Designing a minibinder against gamma-glutamylcyclotransferase

The target is gamma-glutamylcyclotransferase from Rhabditida: MAPREPSHISSFFHYFAYGSNLLSERIQVQMKGVKFEGVGVLRGHKLVFYDHGERWMGAVASVERAEDDEVWGCVWQVPDSLAAELDKQESGYHRLTVEVEMNGERLTCRTYHYSNENRQVALPSPHYKHVIVSGAIEHFLPTQYINKLKGIKDNGYVGAVKLNLKALQQLNNPVN

The starting binder, and first template, is: MKKMFEKLDKYQDYYASKGMSPMAAFREGMKEIPEDPKFGAELKALMDAMTEEELKKLYMKVLFE

Modelled complex:
């Protein structure tokens, strides 16, 4: 049998991000070695926001099954060595294996869904929404989807979140 | 420029609705506008002046900023 292809030298998995990790600046805070693979769609699911997290001062994003809806996102190539860092970033979430359509092909991806059984629908903070929308624009998600994201109501939080991202400078410093 | 890019967005939306990736749909839309009697010359001038990546960034900036 022929030797394995060179690709096994650099073992990785595909990660489908639909929240703050749409933004390169955000995902690279904890995972320097990720590579953008492309834009994908998770069909039969909808984007939902739940509860209230201290990281973003608002509801956290998840996906739920919804027959006539879809979630667009970024597919990242993540080295296997960074799996623990990704799991740590996704504290409060469970891994989910999904089939994502990218460039007309099905791709098996890891994603995360918010796993609180008593979860309640709630609004994201302006900060969280801004990061999600900015990442969608950065990676050229469909313009209709970006408009859908921009139409999401936020909870009106005024103040800082702990993350020090360039994307959040104005929201974290609202005096101007 | 904004009205031209809004029309390009409508073409992109059409092609995306037929199953094209966002980038493929953008490229198909860019083929449509050059024949538009109102906007064709404007798009062609931009395409001559910049790369596809630069044009994509300008398009997104104009639509969303």
């Amino acid at each position: 049998m022929a030797p394995r292809e060179p690709s096994h030298i650099s073992s990785f998995f595909h990660y489908f991000a639909y929240g703050s990790n749409l933004l390169s600046e955000r995902i690279q805070v904890q995972m320097k070695g990720v590579k953008f693979e492309g834009v994908g769609v998770l069909r039969g699911h909808k984007l939902v926001f739940y509860d209230h997290g201290e990281r973003w001062m608002g509801a956290v994003a998840s996906v739920e099954r919804a027959e006539d809806d879809e979630v667009w996102g970024c597919v990242w190539q993540v080295p296997d060595s960074l799996a623990a860092e990704l799991d740590k970033q996704e504290s409060g979430y469970h891994r989910l294996t999904v089939e994502v359509e990218m460039n007309g092909e099905r791709l098996t991806c890891r994603t995360y869904h918010y796993s609180n059984e008593n979860r309640q629908v709630a609004l994201p903070s302006p900060h969280y929404k801004h990061v999600i929308v900015s990442g969608a624009i950065e990676h050229f998600l469909p313009t209709q989807y970006i408009n859908k994201l921009k139409g999401i109501k936020d909870n009106g939080y005024v103040g800082a979140v702990k993350l020090n991202l360039k994307a959040l400078q104005q929201l974290n410093n609202p005096v101007n | 420029m904004k009205k031209m890019f809004e029309k390009l967005d409508k073409y992109q939306d059409y092609y995306a609705s037929k199953g094209m990736s966002p980038m493929a749909a953008f490229r198909e839309g860019m083929k449509e506008i050059p024949e538009d009697p109102k906007f064709g010359a404007e798009l062609k001038a931009l395409m001559d002046a910049m790369t596809e990546e630069e044009l994509k960034k300008l398009y997104m900036k104009v639509l969303f900023e």

All structures and binding outcomes here are computed by a model, and none has been measured.

What does the mutation F26I do in the binder's second helix? The template has no reliable docked position, so F26 has no known partners. The mutant is predicted to diminish binding and is dropped. It does not dock reliably either, leaving no contacts to explain the result.

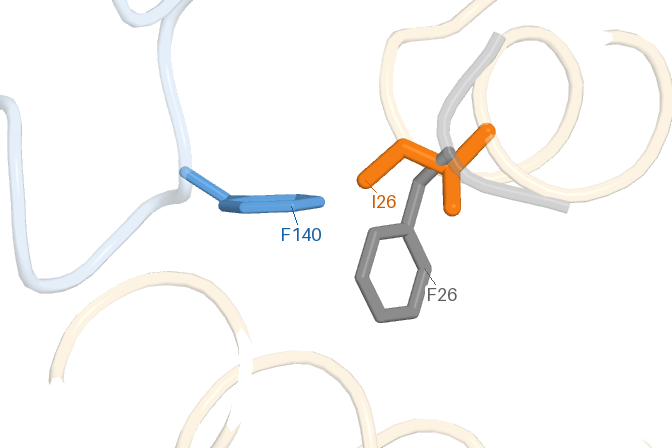
F26I beside target F140, with the old side chain gray, the new one orange and target residues blue. In every panel, a dashed line is a polar contact in that particular model; the discussion ignores those that don't recur across predictions.

How does L63F fare in the binder's fourth helix, where the leucine's contacts are likewise unknown? It is predicted to diminish binding. The placement remains uncertain, so the cause is unclear and L63 stays.

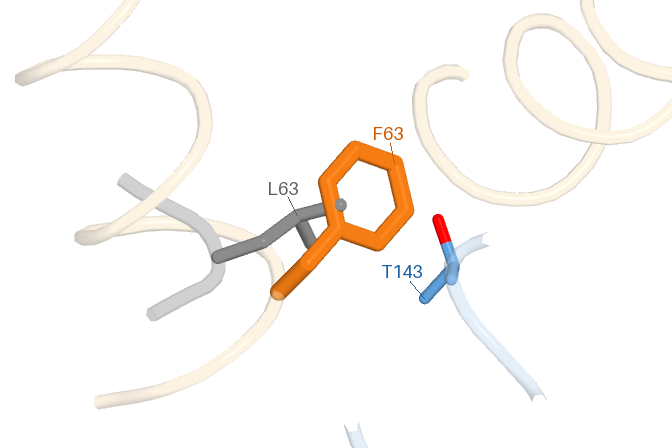
L63F beside target T143.

What happens when D9G and Y14E are made together in the binder's first helix? Neither original residue has a dependable contact. The pair is predicted to boost binding greatly, and this mutant becomes the template. The binder now docks, although G9 only grazes target T143 and E14 has no stable partner. The benefit may be indirect, perhaps from making room near T143, but neither mutation can be credited alone.

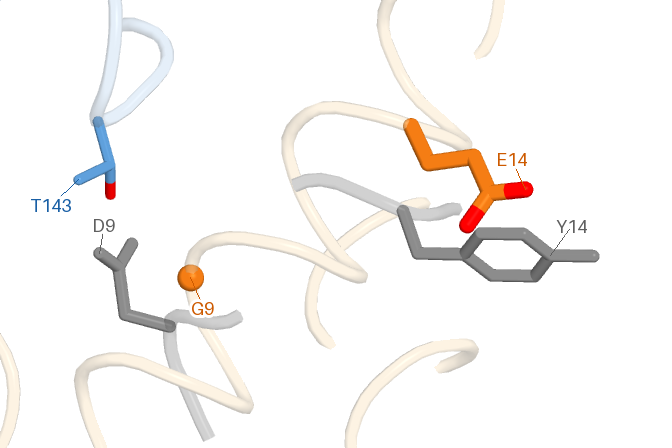
D9G and Y14E, with target T143.

What follows from pairing Y59L with F64Y in the fourth helix? Y59 rests on target F140 and hydrogen-bonds to T143, while F64 nestles among target I137, T143, I146 and K150. A steep drop in binding is predicted, and the template stands. The binder shifts: L59 lies against I137 and F140 without the hydrogen bond, and Y64 merely brushes V133 and K150. Binder G19 and P22 also lose contacts. Removing a useful hydroxyl at 59 or adding one to a largely nonpolar site at 64 could be responsible.

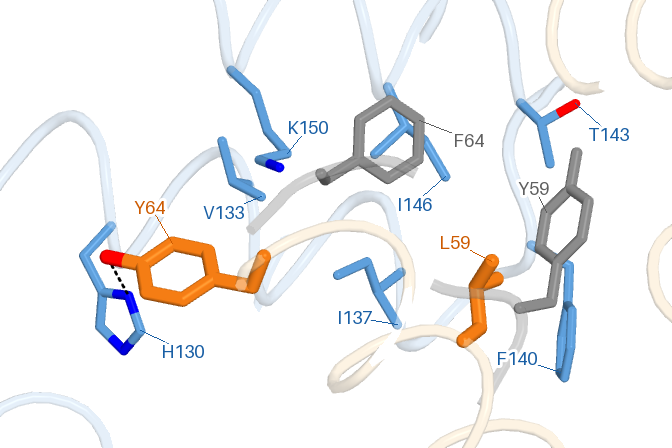
F64Y and Y59L near target I137, F140, T143, I146 and K150, with the old binder overlaid on the new pose.

What is the effect of S21H, in the loop after the binder's first helix? S21 sits against target N103. This mutant is predicted to diminish binding sharply and is discarded. H21 only skims target G38, V39 and N103, and binder P22 leaves target L141. The ring may be too bulky to let the loop settle.

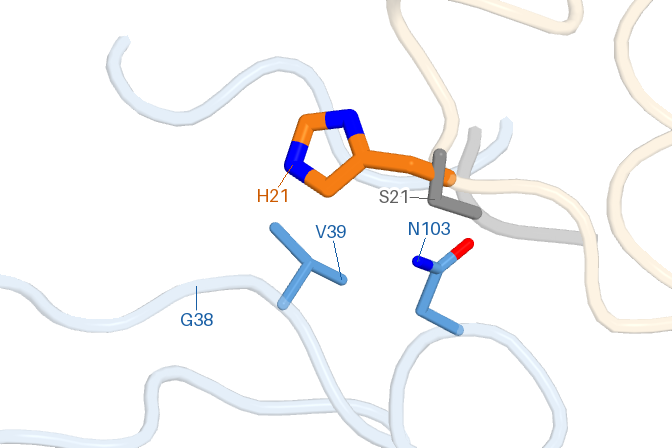
S21H with target G38, V39 and N103.

How do Q12L and F64L act together? Q12, in the first helix, hydrogen-bonds to both the backbone and side chain of target T143, and F64 occupies the patch around I137 and I146. Predicted binding falls heavily, so neither is kept. Reliable docking disappears. Leucine can neither make glutamine's side-chain hydrogen bonds nor cover as much surface as phenylalanine, and either loss might matter.

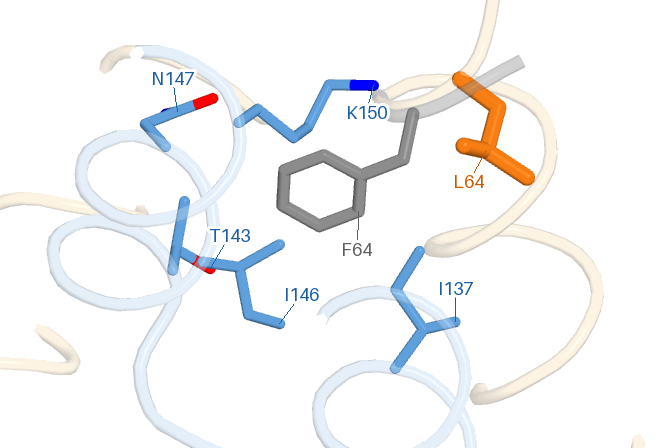
F64L near target I137, T143, I146 and K150, with the mutant overlaid on the earlier pose.

What about F64M alone, replacing the ring that meets target I137, T143, I146 and K150? It is predicted to diminish binding severely, and F64 stays. The mutant has no dependable placement. Methionine is also hydrophobic, so the patch probably needs the broad, rigid shape of phenylalanine as well.

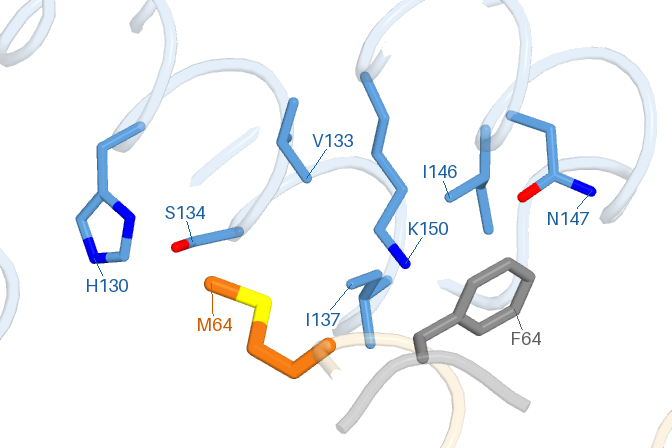
F64M near target I137, I146, N147 and K150.

How does S21D change the loop, where serine touches target N103? The mutation is predicted to boost binding and joins the template. D21 still rests on N103 and now hydrogen-bonds to it through its own backbone, while the backbone of binder S17 bonds to target R43. A compact polar residue seems to seat the loop better. P22 loses L141 here just as with histidine, so that loss does not explain the differing outcomes.

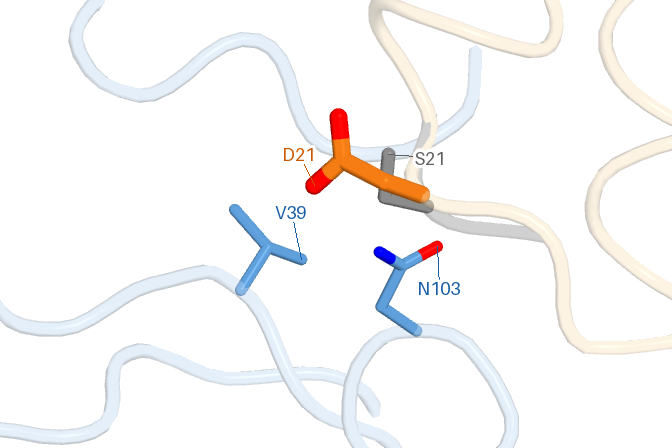
S21D with target V39 and N103.

What does Q12Y do in place of the glutamine that hydrogen-bonds to target T143? The model predicts that it diminishes binding, and Q12 is retained. Y12 instead bonds to the backbone of target F140 and lies on F140 and P142. Binder D13 and G19 gain contacts, but packing is lost between D13 and target Q144, D21 and target N103, and P22 and target W72. The large ring apparently rearranges the interface at a net cost.

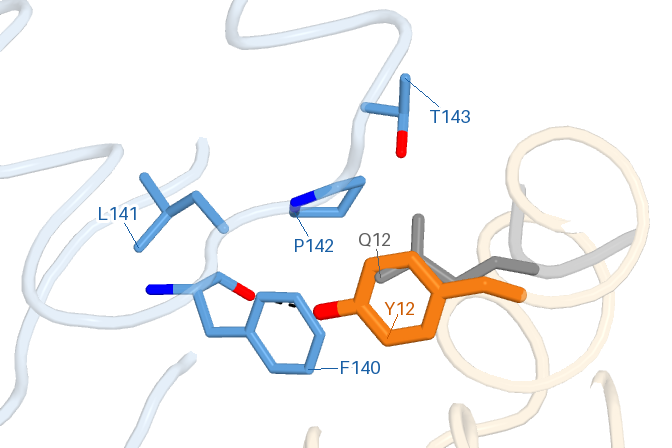
Q12Y with target F140, L141, P142 and T143.

What comes of combining D13E and L63M? D13, in the first helix, lies against target T143 and Q144 and hydrogen-bonds to their backbone, whereas L63 only grazes T143. The pair is predicted to diminish binding greatly and is set aside. E13 keeps its hold on Q144 but loses T143, and M63 remains peripheral. Glutamate's extra length is a plausible cause, though it is not tested alone.

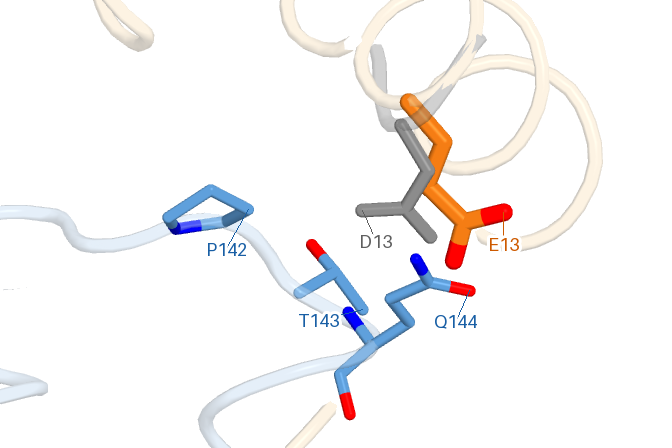
D13E with target P142, T143 and Q144.

How does the binder respond to Q12E, again at the glutamine bonded to target T143? Binding is predicted to fall sharply, so the template is unchanged. The mutant no longer docks reliably. Glutamate has nearly the same shape but is charged and lacks the amide's hydrogen-bond donor, suggesting that T143 needs a donor here.

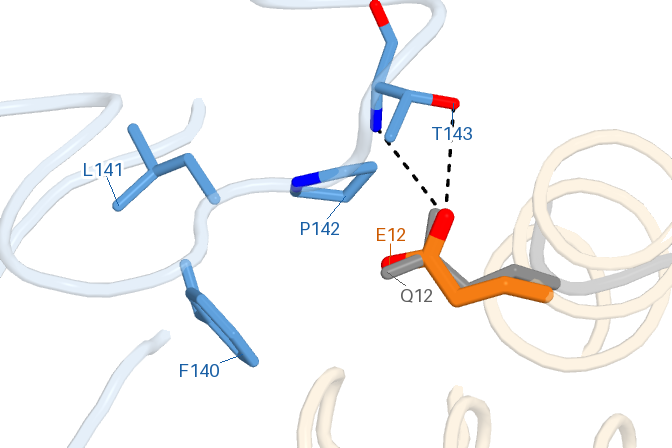
Q12E with target F140, L141, P142 and T143.

What if F26L and F64L are made together? In this template F26 leans on target F140, and F64 covers the patch around I137 and I146. The mutant is predicted to diminish binding strongly and is rejected. No convincing docked position remains. Both mutations shrink a hydrophobic contact, but their shares of the loss cannot be separated.

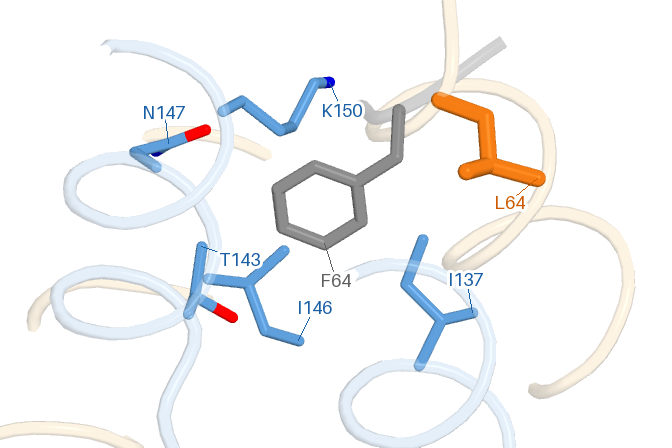
F64L near target I137, T143, I146 and K150.

What is the result of G9N with F26M? G9 just reaches target T143, and F26 meets target F140. A large loss of binding is predicted, and neither is carried forward. The placement becomes uncertain. Asparagine might crowd T143, or methionine might fit F140 less well than a ring does.

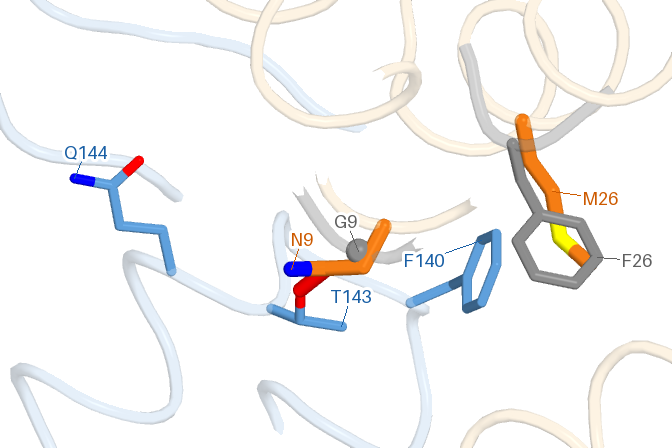
G9N and F26M with target F140, T143 and Q144.

How does F26N fare by itself, at the ring touching target F140? It is predicted to diminish binding greatly, so F26 remains. Docking is again unreliable. A small polar amide probably cannot replace the contact between aromatic rings, and it may also weaken the binder's own packing.

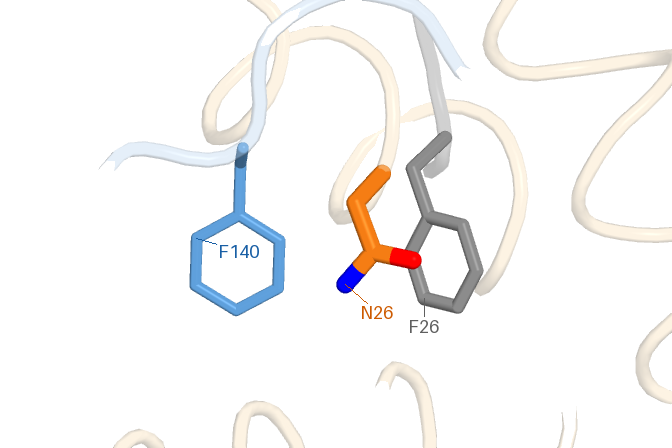
F26N beside target F140.

What does D13A do, given that aspartate hydrogen-bonds to the backbone of target T143 and Q144? Predicted binding drops steeply, and the mutant is discarded. It has no dependable placement. Alanine's methyl group cannot form hydrogen bonds, which suggests that these backbone interactions help anchor the binder.

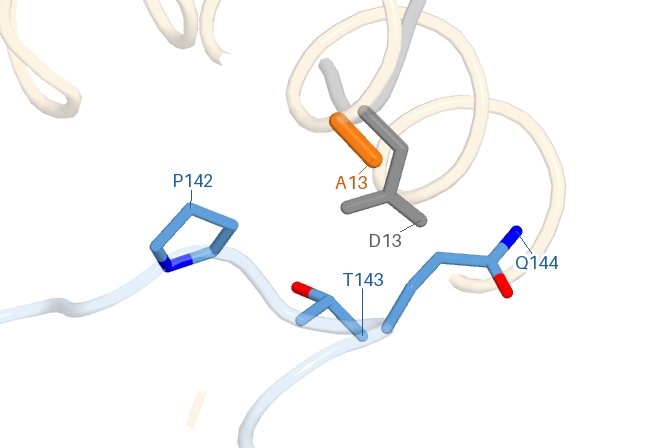
D13A with target P142, T143 and Q144.

What happens when D13E accompanies Y59P? D13 holds the target backbone at T143 and Q144, while Y59 rests on F140 and bonds to T143. Together they are predicted to diminish binding severely, and the template stands. The binder fails to settle in a clear position. Proline removes the ring and hydroxyl and tends to disrupt helices, but D13E appeared in an earlier weakened mutant and may contribute too.

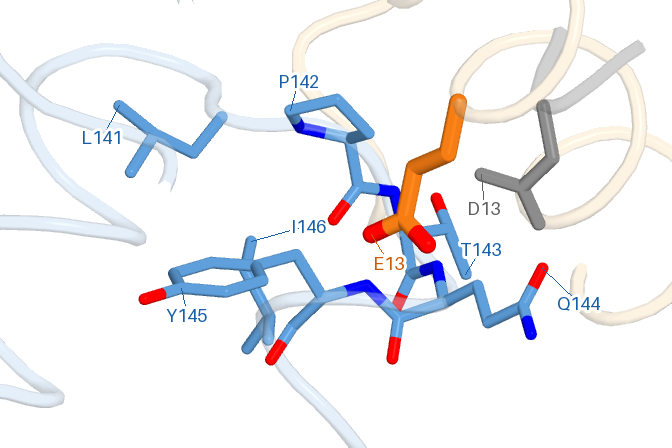
D13E near target P142, T143 and Q144, with the mutant overlaid on the earlier pose.

How does D13S affect the site where aspartate meets target T143 and Q144? It is predicted to boost binding and is adopted. S13 keeps the hydrogen bonds to the backbone of both residues and still packs against Q144. Binder S17 gains a bond to target E70, although Q12 loses its bond to the T143 side chain and P22 leaves target W72. Taken with the alanine and glutamate mutants, this suggests that the site wants a short side chain bearing an oxygen, with no need for a charge.

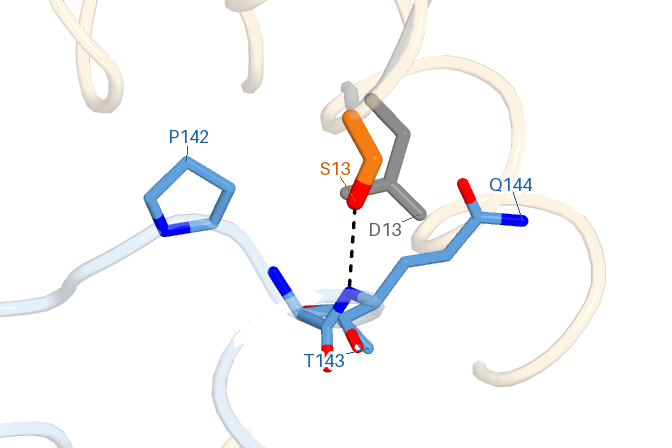
D13S with target P142, T143 and Q144.

The best design carries D9G, D13S, Y14E and S21D, and is predicted to bind far better than the starting binder, with a confidently modelled interface. Its sequence is: MKKMFEKLGKYQSEYASKGMDPMAAFREGMKEIPEDPKFGAELKALMDAMTEEELKKLYMKVLFE

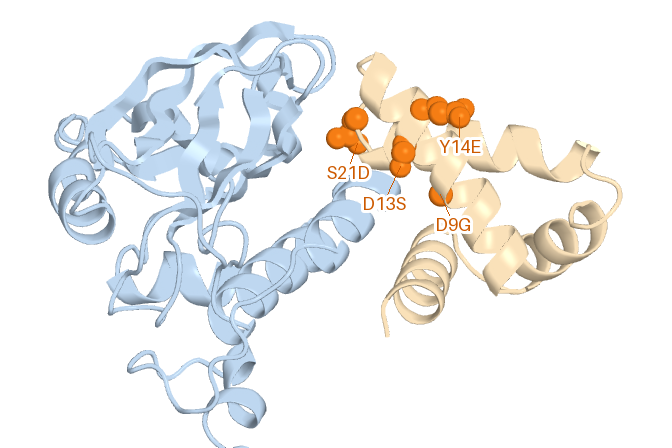
The whole final complex, with the target pale blue, the binder pale orange and side chains that differ from the start as orange spheres.

The predictions favor a binder that surrounds target F140 with largely nonpolar surfaces, here from P22, M23, F26, K56, Y59 and M60, and places F64 against target I137, T143, I146 and K150. Phenylalanine is preferred at binder positions 26 and 64, where single mutations most clearly show its value. Tyrosine at 59 offers both packing and a hydrogen bond to T143, though it is changed only in pairs.

On the polar side, the predictions favor glutamine at binder position 12 and a short hydrogen-bonding residue, preferably serine, at 13, engaging the target backbone at T143 and Q144. Binder A16 rests on target W72 and P142, S17 bonds to R43 and E70, and G19 pairs with the backbone of G104. Aspartate is preferred at 21, and G9 and E14 are favored as a pair. The changes to avoid are replacing the rings at 26, 59 or 64, putting glutamate or tyrosine at 12, using alanine or probably glutamate at 13, and placing histidine at 21.